The target is the Death on curing protein from Eubacteriales.

Target sequence: MITLTKDQIIMLHEAIYERYGGALGVLNEGMLDSALQAPFQTFGGEELYPETKDKIIRLAYGLIKNHSFRDGNKRIGALVLLTLLEINGYHVNASNEEFVDIIMGIAASEKDDEDLKKWVEKHIGS

Starting nanobody, numbered sequentially rather than by an antibody scheme: QVQLVESGGGLVQPGGSLRLSCVDSRSGDGKLLMNWYRQAPGKERELVAALFLPGFIAYADSVKGRFTISRDNAKNTVYLQMRDLKPEDTAVYYCNLLSIDVYGPRPWGQGTQVTVSS

Predicted structure:
């Protein structure tokens, strides 16, 4: 799996801030670390997320939900999702409305990481 | 709407070189991930090279050491320098970009044909 470091994710968030404004910075570093570690969790010696795309989905979900940054958590989660899928060979093609709907649904707790998985599987490779 | 124009393809002999260009006619700002792909006849499109700010570059194993991706921000252009070309590199080459404005559609361009033939 080609992935981003914590520092690279923070740099992406800084780029979001420079473009869109809002409140800069990490609000809760422990929650950011938790989002980064969750994709690699094991149970009984087996990975909970064995496939690359499932790890990417779990990471993006955690970035949206964990409130690791003062602002822009939806945007960093969305950006990391698309970036990591692309560099791991998954091209996402979706309308603006479709993408906004899934990201907002996750942020509002109306959709979960399984919903994000189904959404990604529907829109990769088109 | 972002429109990408690939160019620089052509017919070359094995061992030859080409430089592909990808021009975004709209804005140069906020481009975070710039990728080259290729599609041979009857094959699926595959990632060839990725350039991600800041300073992250990835290549497909089949092109490592032969291809180089680069960017000229002043010209809003991404390049793919191809050296030591082989018949298996024959394909239509496409670029695609991810900007910081993640909510926009990302359609494919027309591509540029590369043919490596003796």
């Amino acid at each position: 799996m080609i992935t981003l470091t914590k520092d690279q994710i923070i740099m992406l968030h800084e780029a979001i801030y420079e473009r869109y404004g809002g409140a800069l910075g990490v609000l809760n570093e422990g929650m950011l670390d938790s989002a980064l570690q969750a994709p690699f969790q094991t149970f009984g010696g087996e990975e909970l997320y064995p496939e690359t795309k499932d790890k990417i989905i779990r990471l993006a979900y955690g970035l949206i939900k964990n409130h690791s940054f003062r602002d822009g958590n939806k945007r960093i989660g969305a950006l990391v999702l698309l970036t990591l899928l692309e560099i791991n060979g998954y091209h996402v093609n979706a309308s603006n409305e479709e993408f906004v709907d899934i990201i907002m649904g996750i942020a509002a707790s109306e959709k979960d990481d399984e919903d994000l998985k189904k959404w990604v599987e529907k829109h990769i490779g088109s | 709407q972002v429109q990408l124009v690939e160019s620089g393809g052509g017919l070359v002999q094995p061992g030859g070189s080409l430089r592909l260009s990808c021009v975004d006619s709209r804005s140069g700002d906020g481009k975070l991930l710039m990728n080259w792909y290729r599609q041979a006849p009857g094959k699926e499109r595959e990632l060839v090279a990725a350039l991600f700010l800041p300073g992250f570059i990835a290549y497909a194993d089949s092109v490592k050491g032969r291809f180089t991706i680069s960017r000229d921000n002043a010209k809003n252009t991404v390049y793919l320098q191809m050296r030591d070309l082989k018949p298996e590199d024959t394909a239509v080459y496409y670029c695609n970009l991810l900007s910081i404005d993640v909510y926009g559609p990302r359609p494919w361009g027309q591509g540029t044909q590369v043919t490596v033939s003796s």

All structures and binding outcomes here are computed predictions, not measurements.

The first design makes G104A in the binder's CDR3, where the glycine only grazes target N96. Under G104A, the predicted interface becomes neither stronger nor weaker. The alanine is just as peripheral, so there seems to be room for a methyl group but little for it to do. Binder D101 loses its salt bridge to target R19, and the starting nanobody remains the current lead.

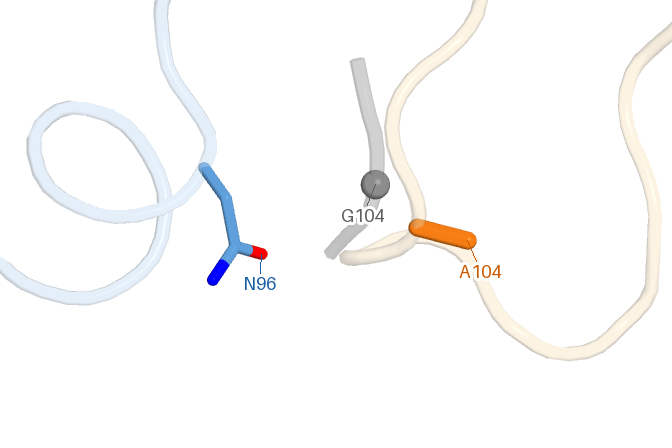
G104A near target N96, with the old side chain gray, the new one orange and target residues blue. In every panel, a dashed line is a polar contact in that particular model; the text follows the consensus of the predictions, so the two can differ.

V102P replaces a CDR3 valine that rests against target L79, L82 and F99. This variant's predicted binding is on par with the current lead's, and it is not kept. Proline settles on target A78 and L79, while binder D101 leaves target R19 and Y20 for a salt bridge with R75. One set of contacts apparently compensates for the other.

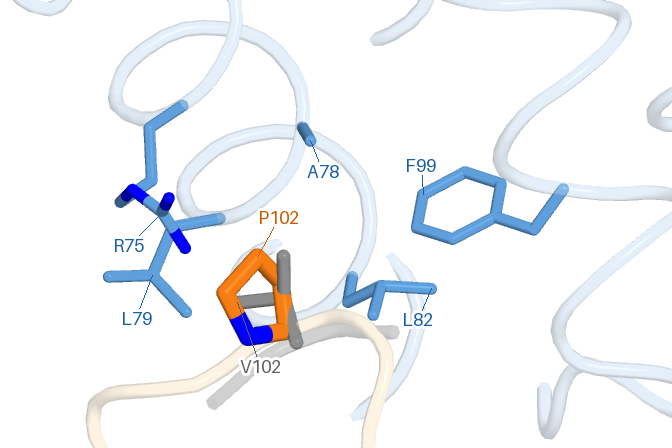
V102P with target R75, A78, L79, L82 and F99.

Next door, binder Y103 lies against target N96, F99 and V100. Once Y103N is made, the predicted interaction is badly undermined. No reliable bound arrangement emerges, but a small polar amide is presumably a poor substitute for a ring on this largely hydrophobic patch.

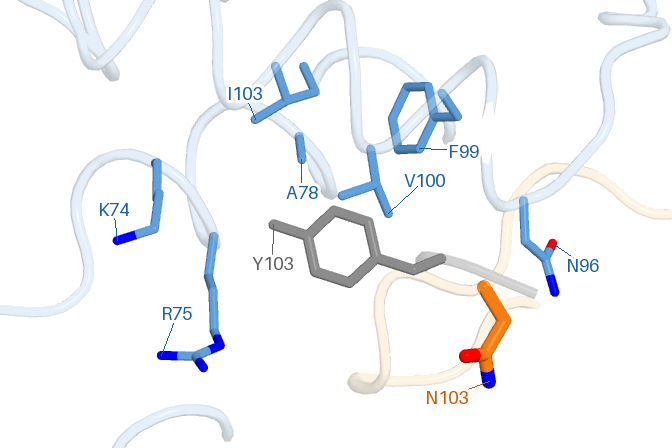
Y103N with target R75, A78, N96, F99 and V100 among the residues shown.

D29E+L33K+V102L+R106Y spans CDR1 and CDR3. Binder D29 skims target R19, L33 contacts T83, E86 and I87, and V102 sits on its hydrophobic patch. Binder R106 forms a salt bridge with target E86 and a hydrogen bond to the V92 backbone. This design is probably far looser than the current lead, according to the prediction. Its placement is too uncertain to read contacts from. A charge replacing L33 is a plausible culprit, but no substitution is isolated.

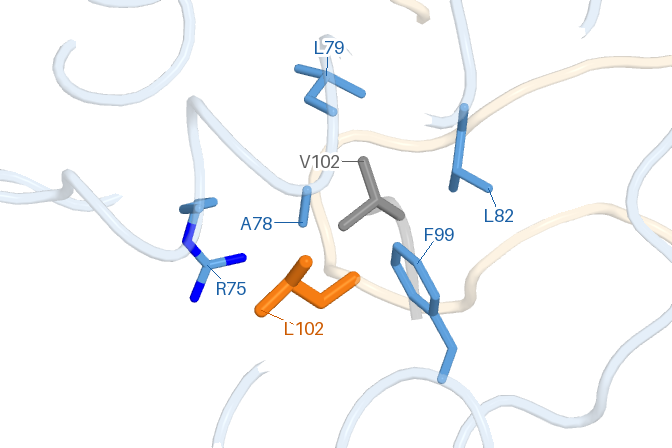
V102L with target R75, A78, L79, L82 and F99.

L98V shortens a CDR3 leucine that meets target L79, L82 and T83. The modelled interface stays about as strong, and the lead is unchanged. Valine keeps target L82 and picks up E86, while binder R106 adds a backbone hydrogen bond to target H91. A smaller aliphatic group evidently serves here too.

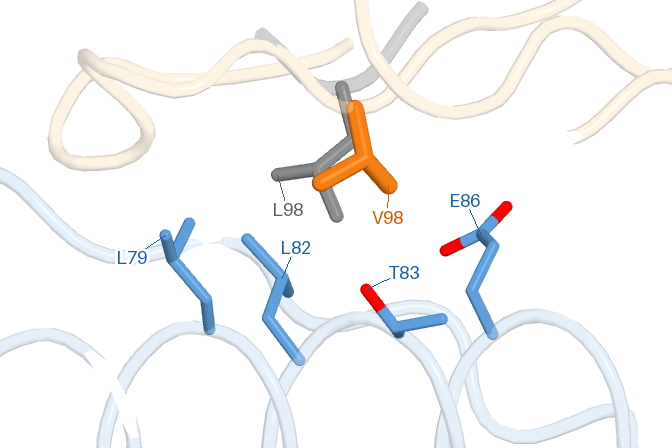
L98V with target L79, L82, T83 and E86.

In F52L+S99D+Y103F+R106S, the CDR2 residue F52 starts out on target L4, L12 and T83. Binder S99 brushes target L79, Y103 covers the F99 patch, and R106 pairs with E86. Predicted binding matches the current lead's, so the set is not adopted. Binder L52 keeps the same partners and F103 stays on target F99 and V100, but D99 and S106 make no lasting contact. The arginine's salt bridge appears dispensable in this combination, perhaps because the hydrophobic contacts largely survive.

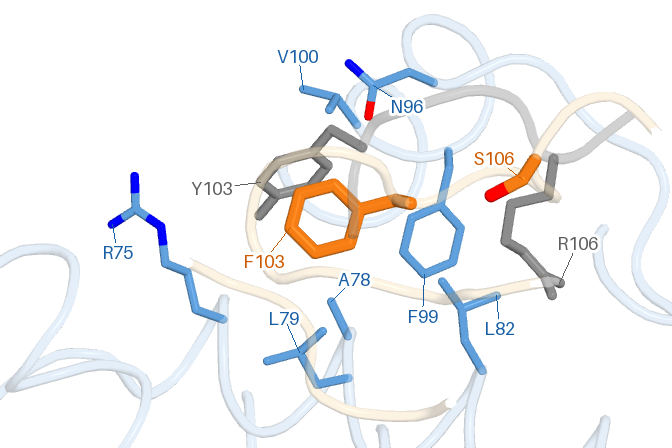
Y103F+R106S with target A78, L79, L82, F99 and V100 among the residues shown.

Y103L puts an aliphatic side chain in place of the ring on target N96, F99 and V100. With this substitution, the predicted interaction is weakened. Leucine moves to target K74, R75, A78 and I103, and the nanobody shifts, pulling its L32 off target L79 and its L33 off T83 and E86. Hydrophobicity alone seems insufficient, and the ring probably helps set the binding position.

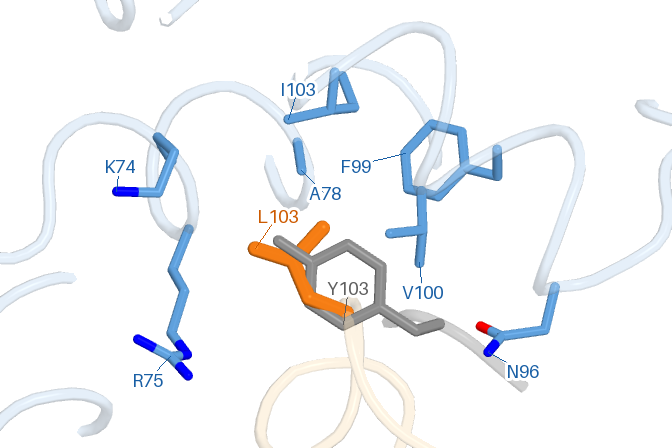
Y103L with target K74, R75, A78, F99, V100 and I103 among the residues shown.

L32I alters a CDR1 leucine touching target L12 and L79. The prediction is that it probably binds more tightly, and it becomes the current lead. Isoleucine has the same partners, but binder Y37 gains packing on target E86, F56 moves from I2 to Q8, and Y103 reaches L79 as V102 withdraws. Branching closer to the backbone may seat the surrounding loops better.

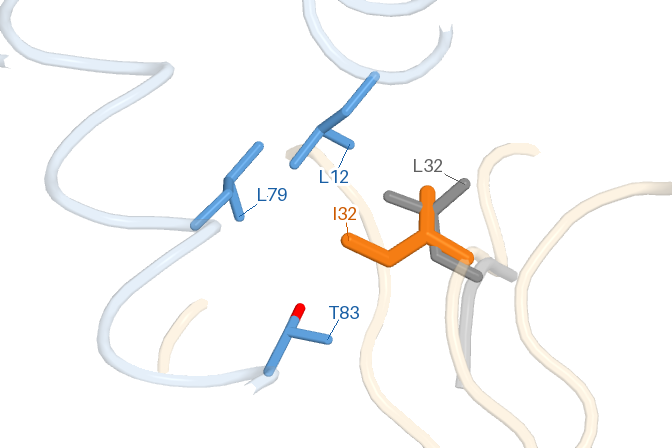
L32I with target L12, L79 and T83.

F56T+I100V+V102P+P105D is built on that lead. Binder F56 rests on target Q8, and I100 on A15, I16, R19 and L79. Binder V102 now only grazes target N96, and P105 skirts N93 to S95. Under these substitutions, the computed interface is essentially unchanged in strength, and the lead stands. Binder T56 and D105 hydrogen-bond to target Q8 and N96 respectively, P102 finds A78 and L79, and V100 retains only A15 and R19. The new contacts may simply offset the lost packing.

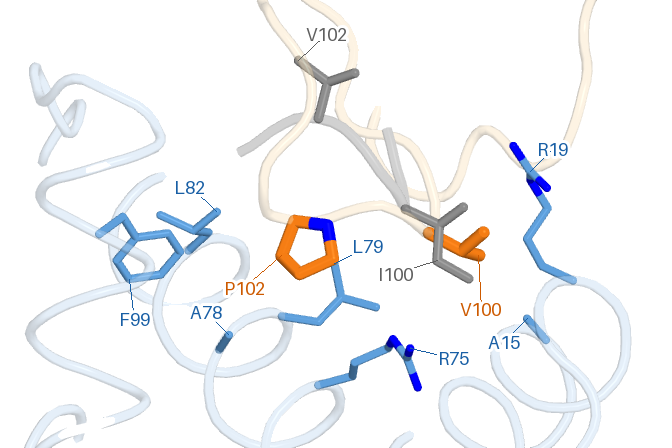
I100V+V102P with target A15, R19, A78 and L79 among the residues shown.

N96F+V102G+P105L+R106K lies wholly in CDR3. The binder's own N96 is marginally in touch with target H91, V102 and P105 are peripheral, and R106 engages target E86 and H91. This variant's predicted binding is level with the current lead's, and it is set aside. Binder F96 now lies on target E86 and H91, and L105 on L82, V92 and F99. G102 stays peripheral and K106 forms no salt bridge, so added packing may be balancing the lost polar contacts.

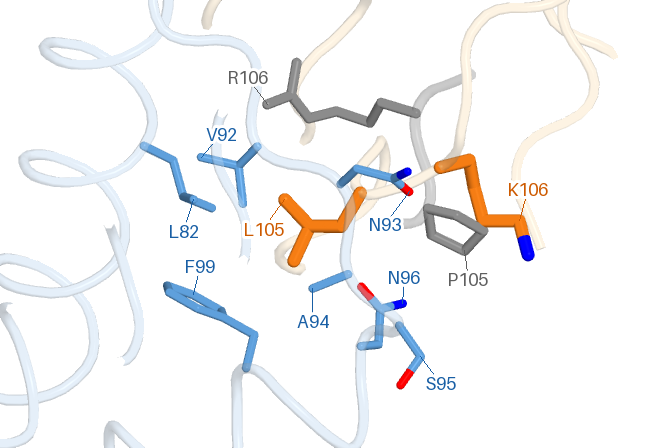
P105L+R106K with target L82, V92, N93 and F99 among the residues shown.

I57P changes a CDR2 residue that has no persistent target contact. Once it is made, the predicted interaction is strengthened, making this the current lead. Proline does not reach the target either, but binder F52 gains target Q8, F56 gains M11, and L98 trades T83 for L79. The effect is probably indirect, with proline restricting the backbone in a way that presents the nearby aromatic rings well.

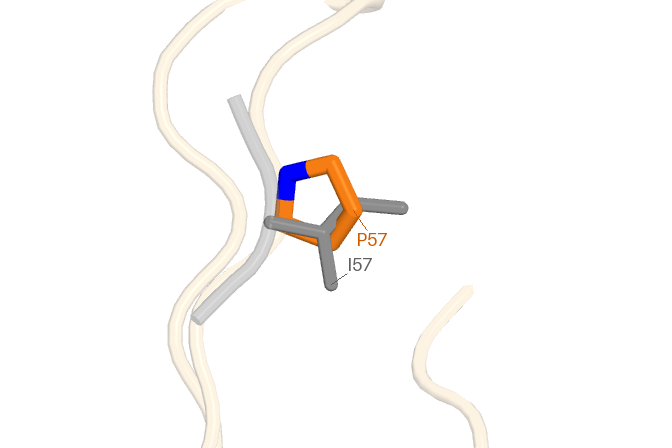
I57P, with no target residue close enough to be drawn.

Y103F, now on its own, removes the hydroxyl from a tyrosine that in this lead hydrogen-bonds to target R75 and contacts A78, L79, L82, F99 and V100. It is probably looser than the current lead, the prediction suggests. Phenylalanine keeps most of the packing and the backbone hydrogen bond to target N96, but loses the R75 hydrogen bond and the V100 contact. The hydroxyl seems useful in this setting, although the earlier combination tolerated its loss.

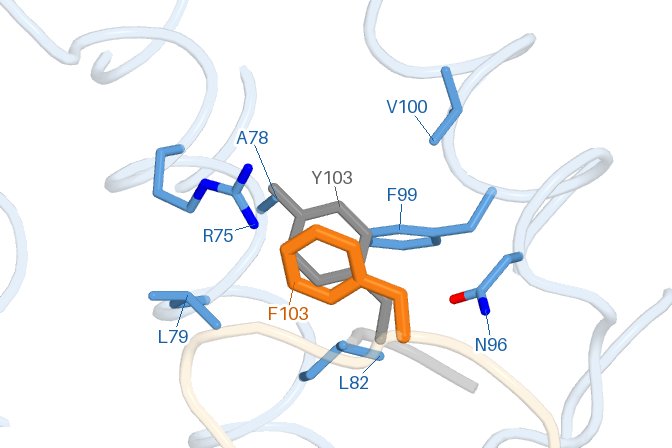
Y103F with target R75, A78, L79, L82, N96, F99 and V100.

F52L+F56S+I100L+G104Y involves both CDR2 rings: F52 on target L4, Q8, L12 and T83, and F56 on Q8 and M11. Binder I100 meets target A15, I16 and R19, while G104 skims A94 to N96. The predicted interface becomes much weaker. Binder L52 holds only target L4, S56 loses contact, L100 drops I16, and Y104 offers a backbone hydrogen bond to N96. Each ring was replaced in an earlier combination without net cost, so losing both may be the problem, though the other substitutions could contribute.

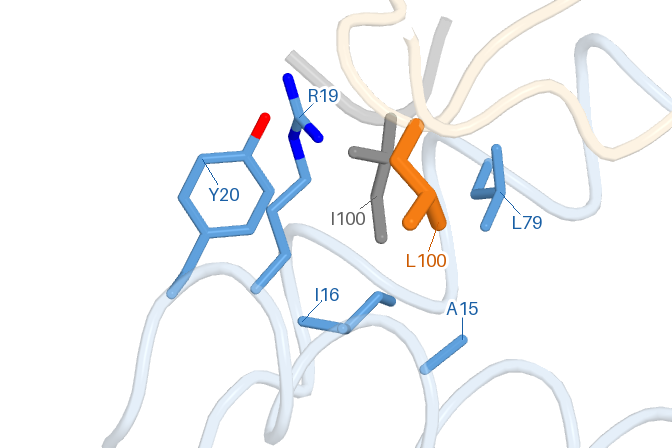
I100L with target A15, I16, R19, Y20 and L79.

V102P returns alone, in a lead where the valine lies against target N96. This time its predicted binding is weaker than the current lead's. Proline reaches target L79 and F99, but binder Y103 loses A78, L79 and its hydrogen bond to R75. The substitution was neutral in the starting nanobody, so its cost here probably comes from displacing a tyrosine that has since made more contacts.

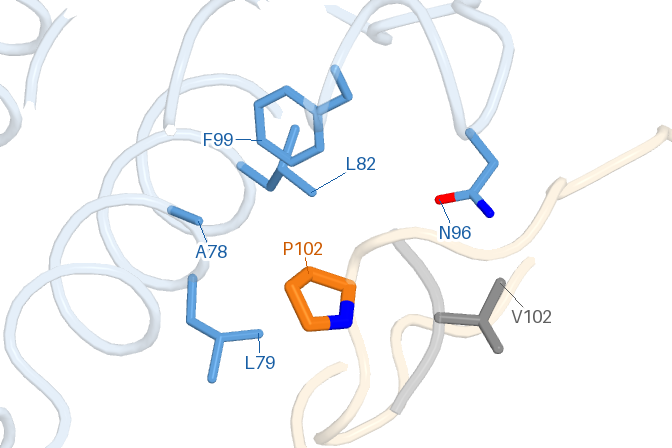
V102P with target A78, L79, L82, N96 and F99.

P54T+A58H+V102P+G104A combines substitutions in CDR2 and CDR3. Neither P54 nor A58 has a stable target contact in this lead, V102 touches target N96, and G104 is peripheral. Once all are made, the predicted interaction is strengthened, and this becomes the current lead. Binder H58 reaches target I2 and I87, P102 lies on A78 and L79, and T54 and A104 stay clear. The gain comes despite binder D101 losing target R19 and Y20, and Y103 losing its R75 hydrogen bond. The histidine's added packing is an attractive explanation, but it is never tested alone.

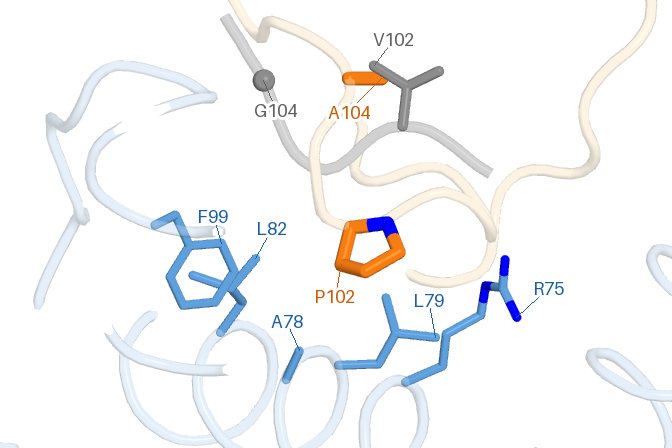
V102P+G104A with target R75, A78, L79, L82 and F99, the old binder laid onto the new pose.

F52M swaps the ring on target L4, Q8 and T83 for a flexible chain. The prediction marks it as probably looser than the current lead. Methionine retains only target L4, and although binder T54 picks up M11, L53 loses it and F56 loses both Q8 and M11. The ring likely supports this arrangement of CDR2, even though leucine sufficed in one earlier combination.

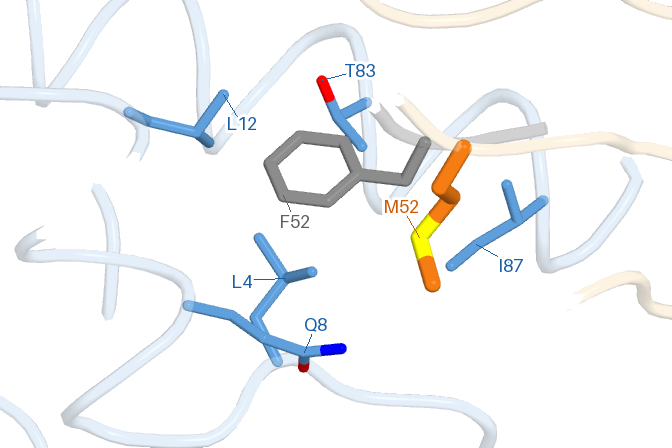
F52M with target L4, Q8, L12, T83 and I87.

The best design overall carries L32I+P54T+I57P+A58H+V102P+G104A. It has a confidently modelled interface and is predicted to bind far better than the starting nanobody.

Its sequence is: QVQLVESGGGLVQPGGSLRLSCVDSRSGDGKILMNWYRQAPGKERELVAALFLTGFPHYADSVKGRFTISRDNAKNTVYLQMRDLKPEDTAVYYCNLLSIDPYAPRPWGQGTQVTVSS

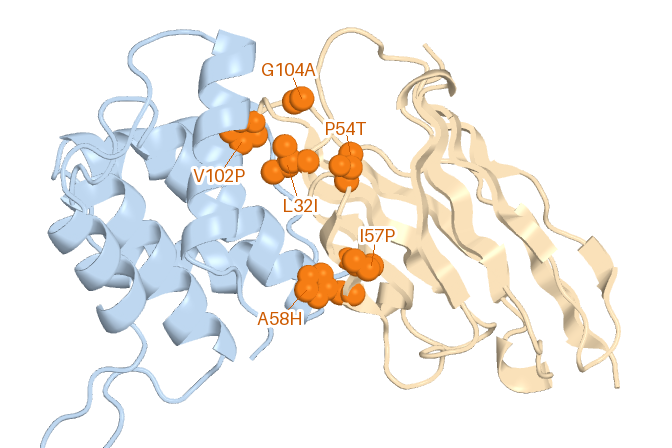
The final complex, with the target pale blue, the binder pale orange and the side chains that differ from the start as orange spheres.

The predictions favor broad, mostly hydrophobic coverage of this target's helices. They prefer an aromatic residue, ideally tyrosine, at binder 103 against target F99 and V100, and phenylalanine at 52 against L4, Q8 and T83, with F56 beside it on Q8 and M11. Isoleucine at binder 32 suits target L12 and L79. Aliphatic side chains at 33, 98 and 100 cover the surfaces around target I87, L82 and A15 respectively. Proline at binder 57 appears to help through loop shape, while H58 and P102 are supported only as part of a combination.

Polar contacts look more negotiable. In the best design, binder D29 pairs with target R19, and Y37 and R106 engage E86, but salt bridges are lost in several designs without a net predicted penalty. The predictions argue against a non-aromatic residue at binder 103, methionine at 52, and combinations that remove both CDR2 rings. They also caution against assuming that a substitution such as V102P will behave the same way once its surroundings change.